An aspartate sits in a loop of the ribosome hibernation promoting factor from Pseudomonadota, an acidic side chain just ahead of a helix that begins with methionine and tyrosine. Along with nearby loops and strands, it forms the site for an 80-residue minibinder.

Target sequence: MKINITGHHLEITNGINDHIHNKIKKIKGHADYILEVKVILSVDNITHNAEANIHLPKTTLHAKCSSNDMYKSIDLLINKLDKQIIKHKEKMTDHHPLDNPKRADFSNEN

Starting binder sequence: GKSIEENALEFSREIQKEKKRLGVKELSPKEIFEYAKHFLYYGPSGLEDARKKEKDKKIRKAIKALIKILKKLLKKLLNQ

Co-folded model of the target and the binder:
Amino acid sequence: MKINITGHHLEITNGINDHIHNKIKKIKGHADYILEVKVILSVDNITHNAEANIHLPKTTLHAKCSSNDMYKSIDLLINKLDKQIIKHKEKMTDHHPLDNPKRADFSNEN
Amino acid sequence: GKSIEENALEFSREIQKEKKRLGVKELSPKEIFEYAKHFLYYGPSGLEDARKKEKDKKIRKAIKALIKILKKLLKKLLNQ
């Protein structure tokens, strides 16, 4: 998995770089098929923007988050991407409710 | 409006007028400006981390005071 971090008129400090890499490890735990994560950081007045594209084998996921702290914006971004990855993973495996073990045990075995 | 560096300079000038009262006398004018600039570019988290890593107790207290002042100045700027 490749990680590319870019700042628009803003330096990517070692602290920011390390924070992003550490947070992306959480997403890697859910999906080992991610090819690349491209993160773009910017600041507009007092708004700290964090935006990313996640490149998967057949699609690209996108999110953008903003707050008054760049580390907070990164955390929000990673959480939003994590939710999208989980949702995409569910589409790939099965989206039918018939795989609900509770219902299969009680309803269909009569 | 004003650039991040212009706002950082204005914040630094206001803070330096009352360094002793505000509890930041242990910080140089350059340090106050650089911290104000970092605060506006990245928010408070980087300054909090710098405070936690600082071994000198007087400097830690000065950085803590500076973060509080910068938050107040930013809130004032946003409410205008």

The binder faces this aspartate, D69, with the turn between its second and third helices. Binder residues 40 to 45 reach from target L10 and H48 across to D69, M70 and Y71. Elsewhere, binder I4 rests against target V43, and binder L74 and L78 against target I46. Every structure and binding effect described here is computed rather than measured. Each mutant is made from, and compared with, the best design so far, called the working design.

## S45->Y

Binder S45, in helix 3, hydrogen bonds to target D69 through both backbone and side chain, and lies against target Y71. With tyrosine here, predicted affinity decreases sharply. The mutant has no reliable docked structure, but a large ring probably cannot put its hydroxyl where serine's sits.

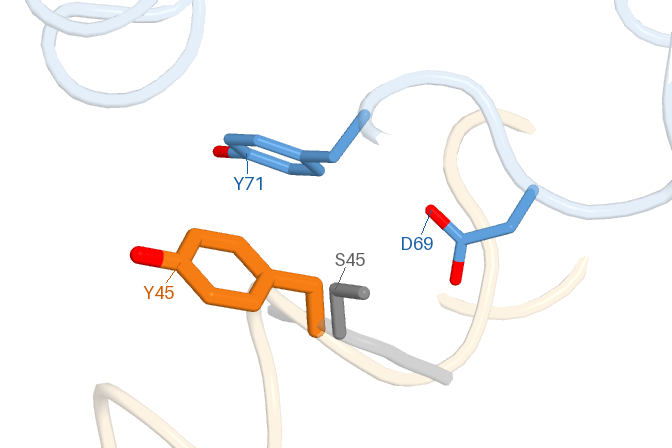
S45->Y, with the old side chain in gray, the new one in orange, and target D69 and Y71 in blue. The close-ups each come from a single predicted structure, whose polar contacts are dashed; only those that persist from model to model count as bonds in the text.

## G43->Q

Binder G43, in the turn itself, only grazes target H48, N68 and D69. Substituting glutamine is predicted to be a strongly affinity-reducing change. The binder's placement becomes uncertain. Glycine takes up little space and allows unusual backbone angles, and this turn may need either property.

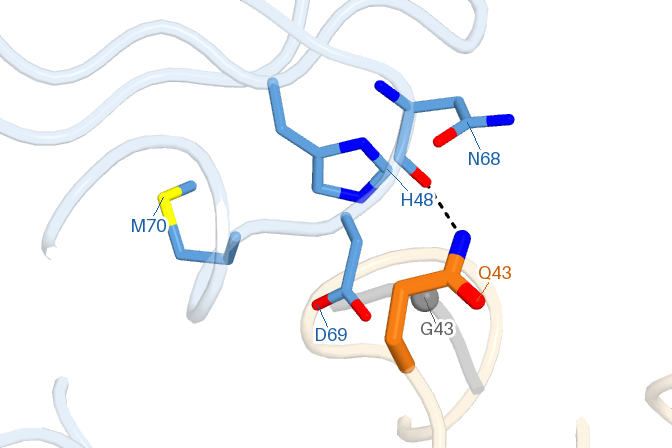
G43->Q beside target H48, N68, D69 and M70.

## G43->Y

Tyrosine now replaces the same glycine, with its faint contacts to target H48, N68 and D69. Computed affinity shows a steep decline from the working design. No convincing complex emerges, which suggests that those light contacts do not mark a cavity that a ring could fill.

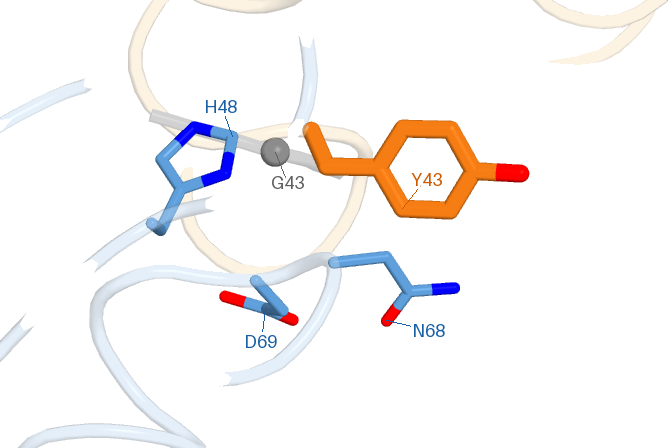
G43->Y beside target H48, N68 and D69.

## Y42->M

Binder Y42 ends helix 2. It nestles against target L10 and T13, hydrogen bonds to the backbone of E11, and pairs its own backbone with that of M70. The methionine mutant is expected to associate far less readily than the working design. Its contacts are uncertain. Methionine keeps the hydrophobic character, so the missing ring or hydroxyl probably matters.

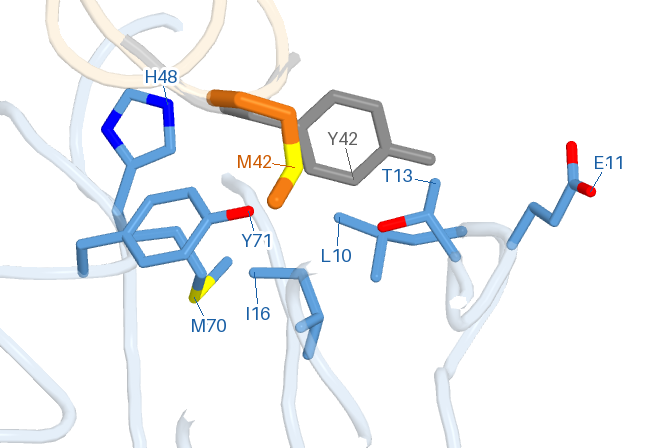
Y42->M laid onto the earlier design's pose, with target L10, E11, T13, I16, H48, M70 and Y71.

## G43->N

This substitution puts asparagine where binder G43 brushes target H48, N68 and D69. Modelled affinity drops a long way, and the binder finds no dependable position. Asparagine often stands in for glycine in turns, so the result hints that space is limiting, perhaps alongside backbone geometry.

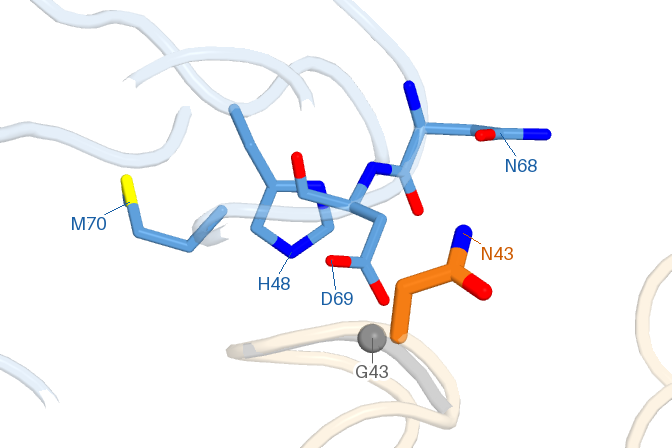
G43->N laid onto the earlier design's pose, with target H48, N68, D69 and M70.

## S45->D

Aspartate replaces binder S45, the serine that bonds to target D69 and touches Y71. The change is computed to reduce affinity greatly. There is no trustworthy complex to inspect, but swapping a hydrogen bond donor for a negative charge next to D69 plausibly turns attraction into repulsion.

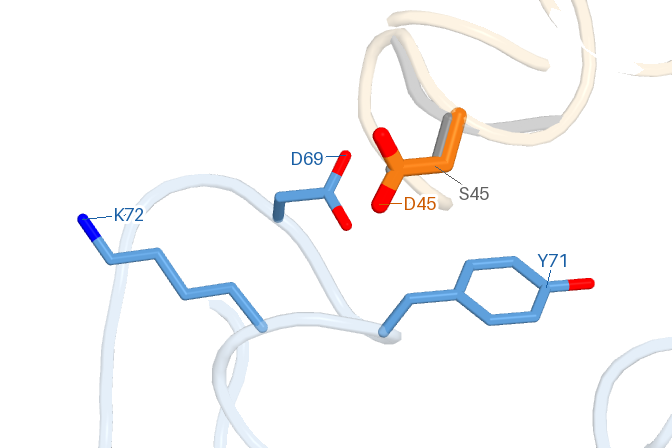
S45->D laid onto the earlier design's pose, with target D69, Y71 and K72.

## G43->L

Leucine brings a branched hydrocarbon to binder position 43, where glycine skims target H48, N68 and D69. Predicted affinity falls far below that of the working design, with no clear binding arrangement. Polar, aromatic and aliphatic replacements all fare alike, pointing to a constraint of shape.

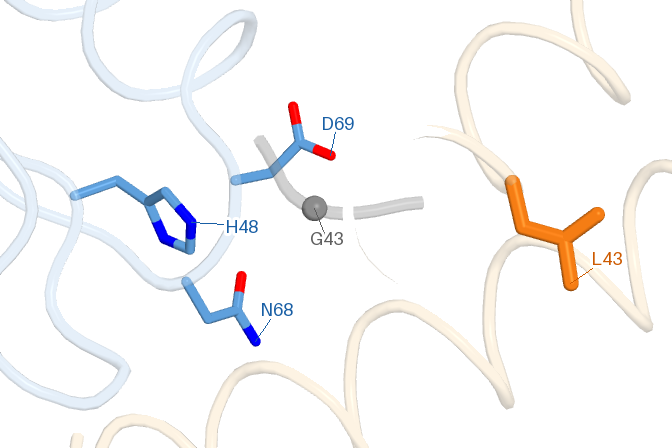
G43->L laid onto the earlier design's pose, with target H48, N68 and D69.

## Y42->Q

Glutamine takes the place of binder Y42, which touches target L10 and T13 and bonds to the backbones of E11 and M70. This mutant is predicted to bind much less readily. Its orientation on the target is unresolved. Glutamine can form hydrogen bonds, but likely lacks the reach and broad packing surface of tyrosine.

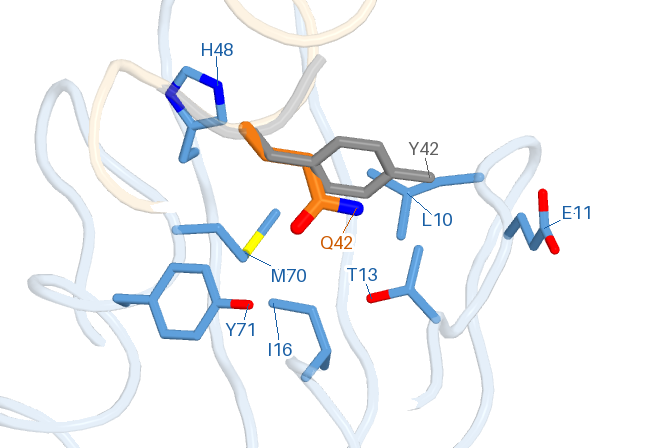
Y42->Q laid onto the earlier design's pose, with target L10, E11, T13, I16, H48, M70 and Y71.

## Q16->S

Binder Q16 lies in helix 1 and makes no lasting contact with the target. With serine here, predicted affinity increases greatly, and Q16->S joins the working design. The serine makes no lasting contact either, so the interface does not explain the gain. An indirect effect on how the binder's helices settle is possible.

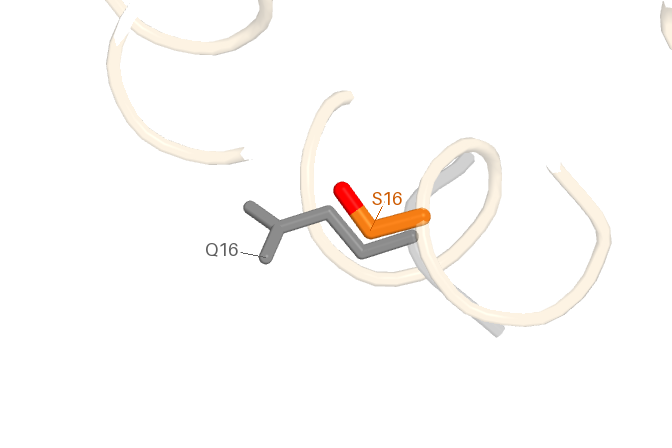
Q16->S, with no target residue close enough to be drawn.

## G46->I

Binder G46, in helix 3, has only a glancing contact with target Y71. Isoleucine is modelled as a severely affinity-reducing substitution, and the mutant cannot be placed with any certainty. A side chain that branches so near the backbone may crowd Y71 or disturb the start of the binder's helix.

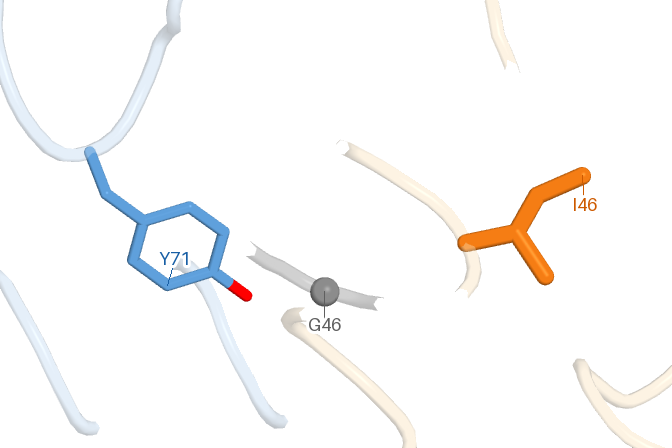
G46->I laid onto the earlier design's pose, with target Y71.

## G43->L with S16 in place

Leucine again replaces binder G43 at the edge of target H48, N68 and D69, now in the design carrying Q16->S. The prediction is a large decline in affinity from the working design. Once more no firm complex forms, so the helix 1 substitution apparently does not relax the demands on this turn.

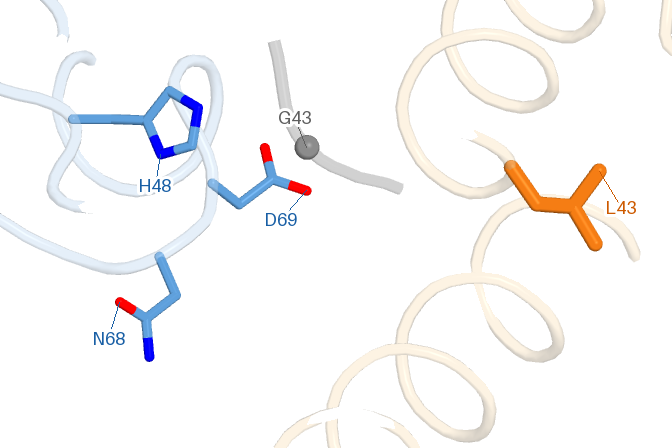
G43->L laid onto the earlier design's pose, near target H48, N68 and D69.

## Y41->Q

In the working design, binder Y41 in helix 2 leans on target L10 and makes a backbone hydrogen bond to H48. The glutamine mutant is expected to associate less readily. It keeps the backbone bond but loses the L10 contact, suggesting that the ring supplies useful hydrophobic packing that a polar amide cannot.

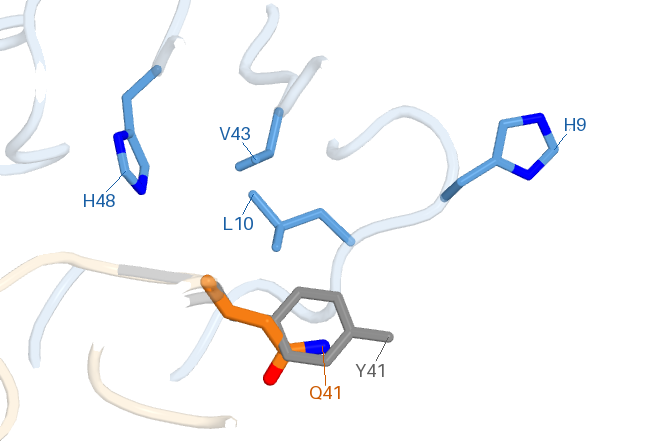
Y41->Q with target H9, L10, V43 and H48.

## P44->A

Binder P44 opens helix 3 and presses against target D69. With alanine, computed affinity decreases steeply. The packing gives way to a backbone hydrogen bond to D69. That bond does not seem to repay the loss of the proline ring, which offers contact surface and probably stiffens the turn.

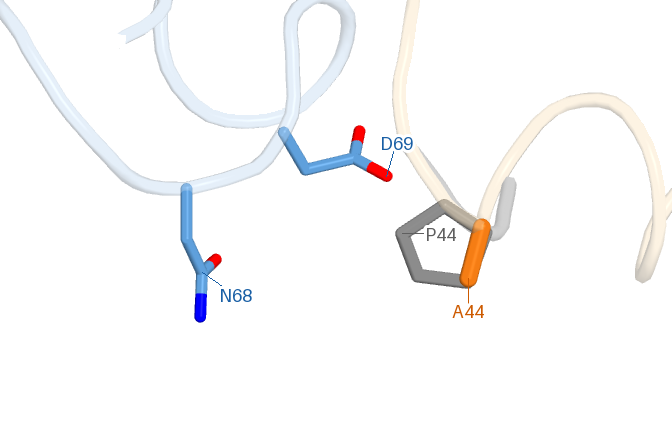
P44->A with target N68 and D69.

## L40->M

Binder L40, in helix 2, meets target H48 through a backbone hydrogen bond. Methionine is predicted to enhance affinity, and L40->M is carried forward with Q16->S.

The bond to H48 stays, and new contacts appear elsewhere: binder I4 touches target N45, binder N7 hydrogen bonds to N45, and binder D49 hydrogen bonds to target Y71. The flexible, unbranched side chain may let the binder seat itself more closely on both sides of the turn.

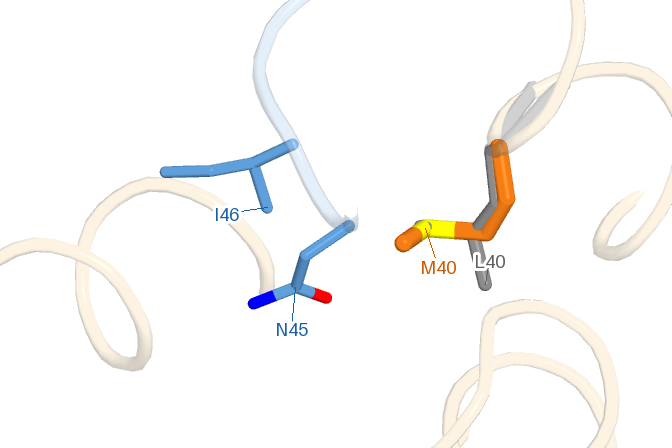
L40->M with target N45 and I46.

## I4->P

Binder I4, near the start of helix 1, now lies against target V43 and N45. With proline, modelled affinity improves on the working design, so this substitution is also kept. P4 retains the V43 contact but not the one with N45, so contacts alone do not account for the gain. Proline often suits the first turn of a helix and may steady this one.

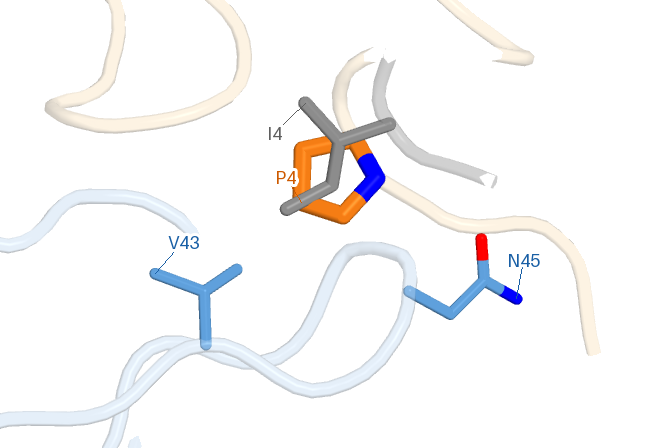
I4->P with target V43 and N45.

## Y42->E

Binder Y42 by now touches target I16 as well as L10 and T13, and still bonds to the backbones of E11 and M70. The glutamate mutant is computed to bind far less readily. No credible docked structure results. A carboxylate is likely a poor match for these largely nonpolar neighbours, and it cannot donate a hydrogen bond as tyrosine's hydroxyl can.

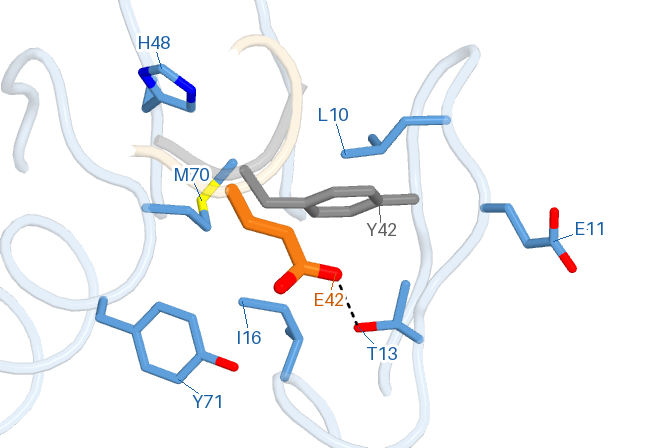
Y42->E with target L10, E11, T13, I16, H48, M70 and Y71.

## S45->Y with P4, S16 and M40 in place

Tyrosine returns to binder position 45, where serine still bonds to target D69 and rests on Y71. Predicted affinity decreases heavily. This time the contacts can be read: Y45 still touches Y71, but the hydrogen bonds to D69 vanish, as does the packing of binder P44 against D69. The ring appears to lever the start of helix 3 away from the aspartate.

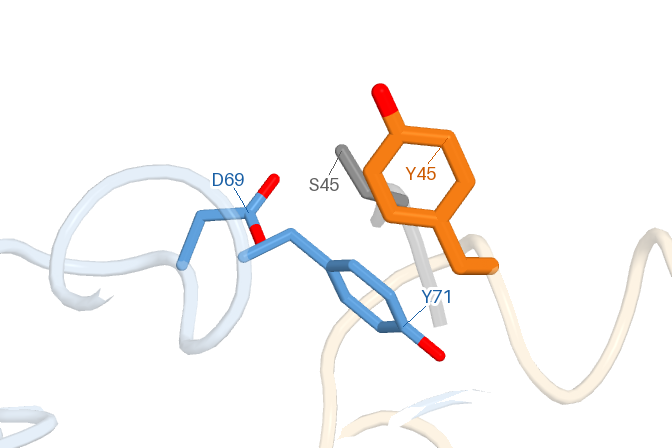
S45->Y with target D69 and Y71.

## S45->F

Phenylalanine replaces binder S45 and its links to target D69 and Y71. The substitution is predicted to reduce affinity by a wide margin, leaving the bound arrangement in doubt. Rings with and without a hydroxyl fare poorly here, as does aspartate, which implies a need for a small, neutral hydrogen bond donor.

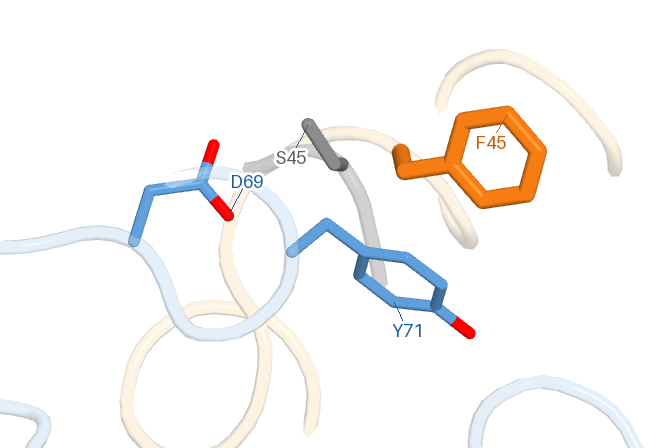
S45->F with target D69 and Y71.

## What this target wants from a binder

The best design overall is I4->P + Q16->S + L40->M. It is predicted to bind far better than the starting design, and its interface is modelled with confidence.

Final binder sequence: GKSPEENALEFSREISKEKKRLGVKELSPKEIFEYAKHFMYYGPSGLEDARKKEKDKKIRKAIKALIKILKKLLKKLLNQ

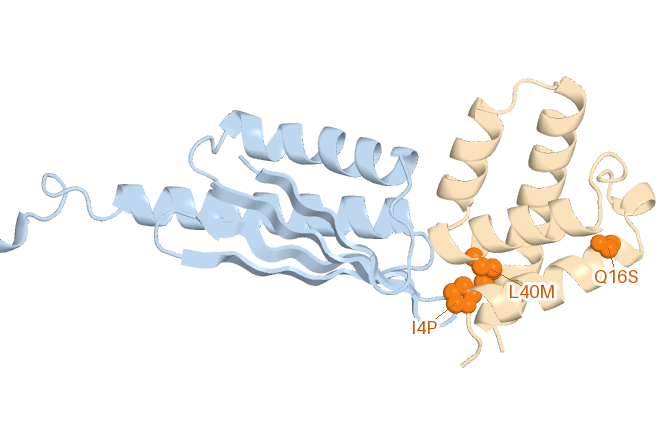
The final complex, with the target in pale blue, the binder in pale orange and the side chains of I4->P + Q16->S + L40->M as orange spheres.

The predictions favor keeping binder residues 41 to 46 intact. Position 42 calls for tyrosine, which packs against target L10, T13 and I16 and bonds to the backbones of E11 and M70. At 41, tyrosine covering target L10 is preferred to glutamine. Glycine suits 43 and 46, where the chains pass close together. Target D69 is best met by proline at 44 and a small, hydrogen-bonding serine at 45.

The predicted gains lie outside that stretch: methionine at 40, which keeps the backbone bond to target H48, proline at 4 against target V43, and serine at 16, whose benefit is unexplained. Around the edges, binder N7 and D49 hydrogen bond to target N45 and Y71, respectively. Binder L74 and L78 cover target I46, with L78 also reaching N68. These four binder positions are untested, so their preferences remain open.

The predictions argue against adding side chains at 43 or bulk at 46, trading Y42 for a flexible or charged residue, replacing P44 with alanine, and putting a ring or a negative charge at 45 beside the target's aspartate.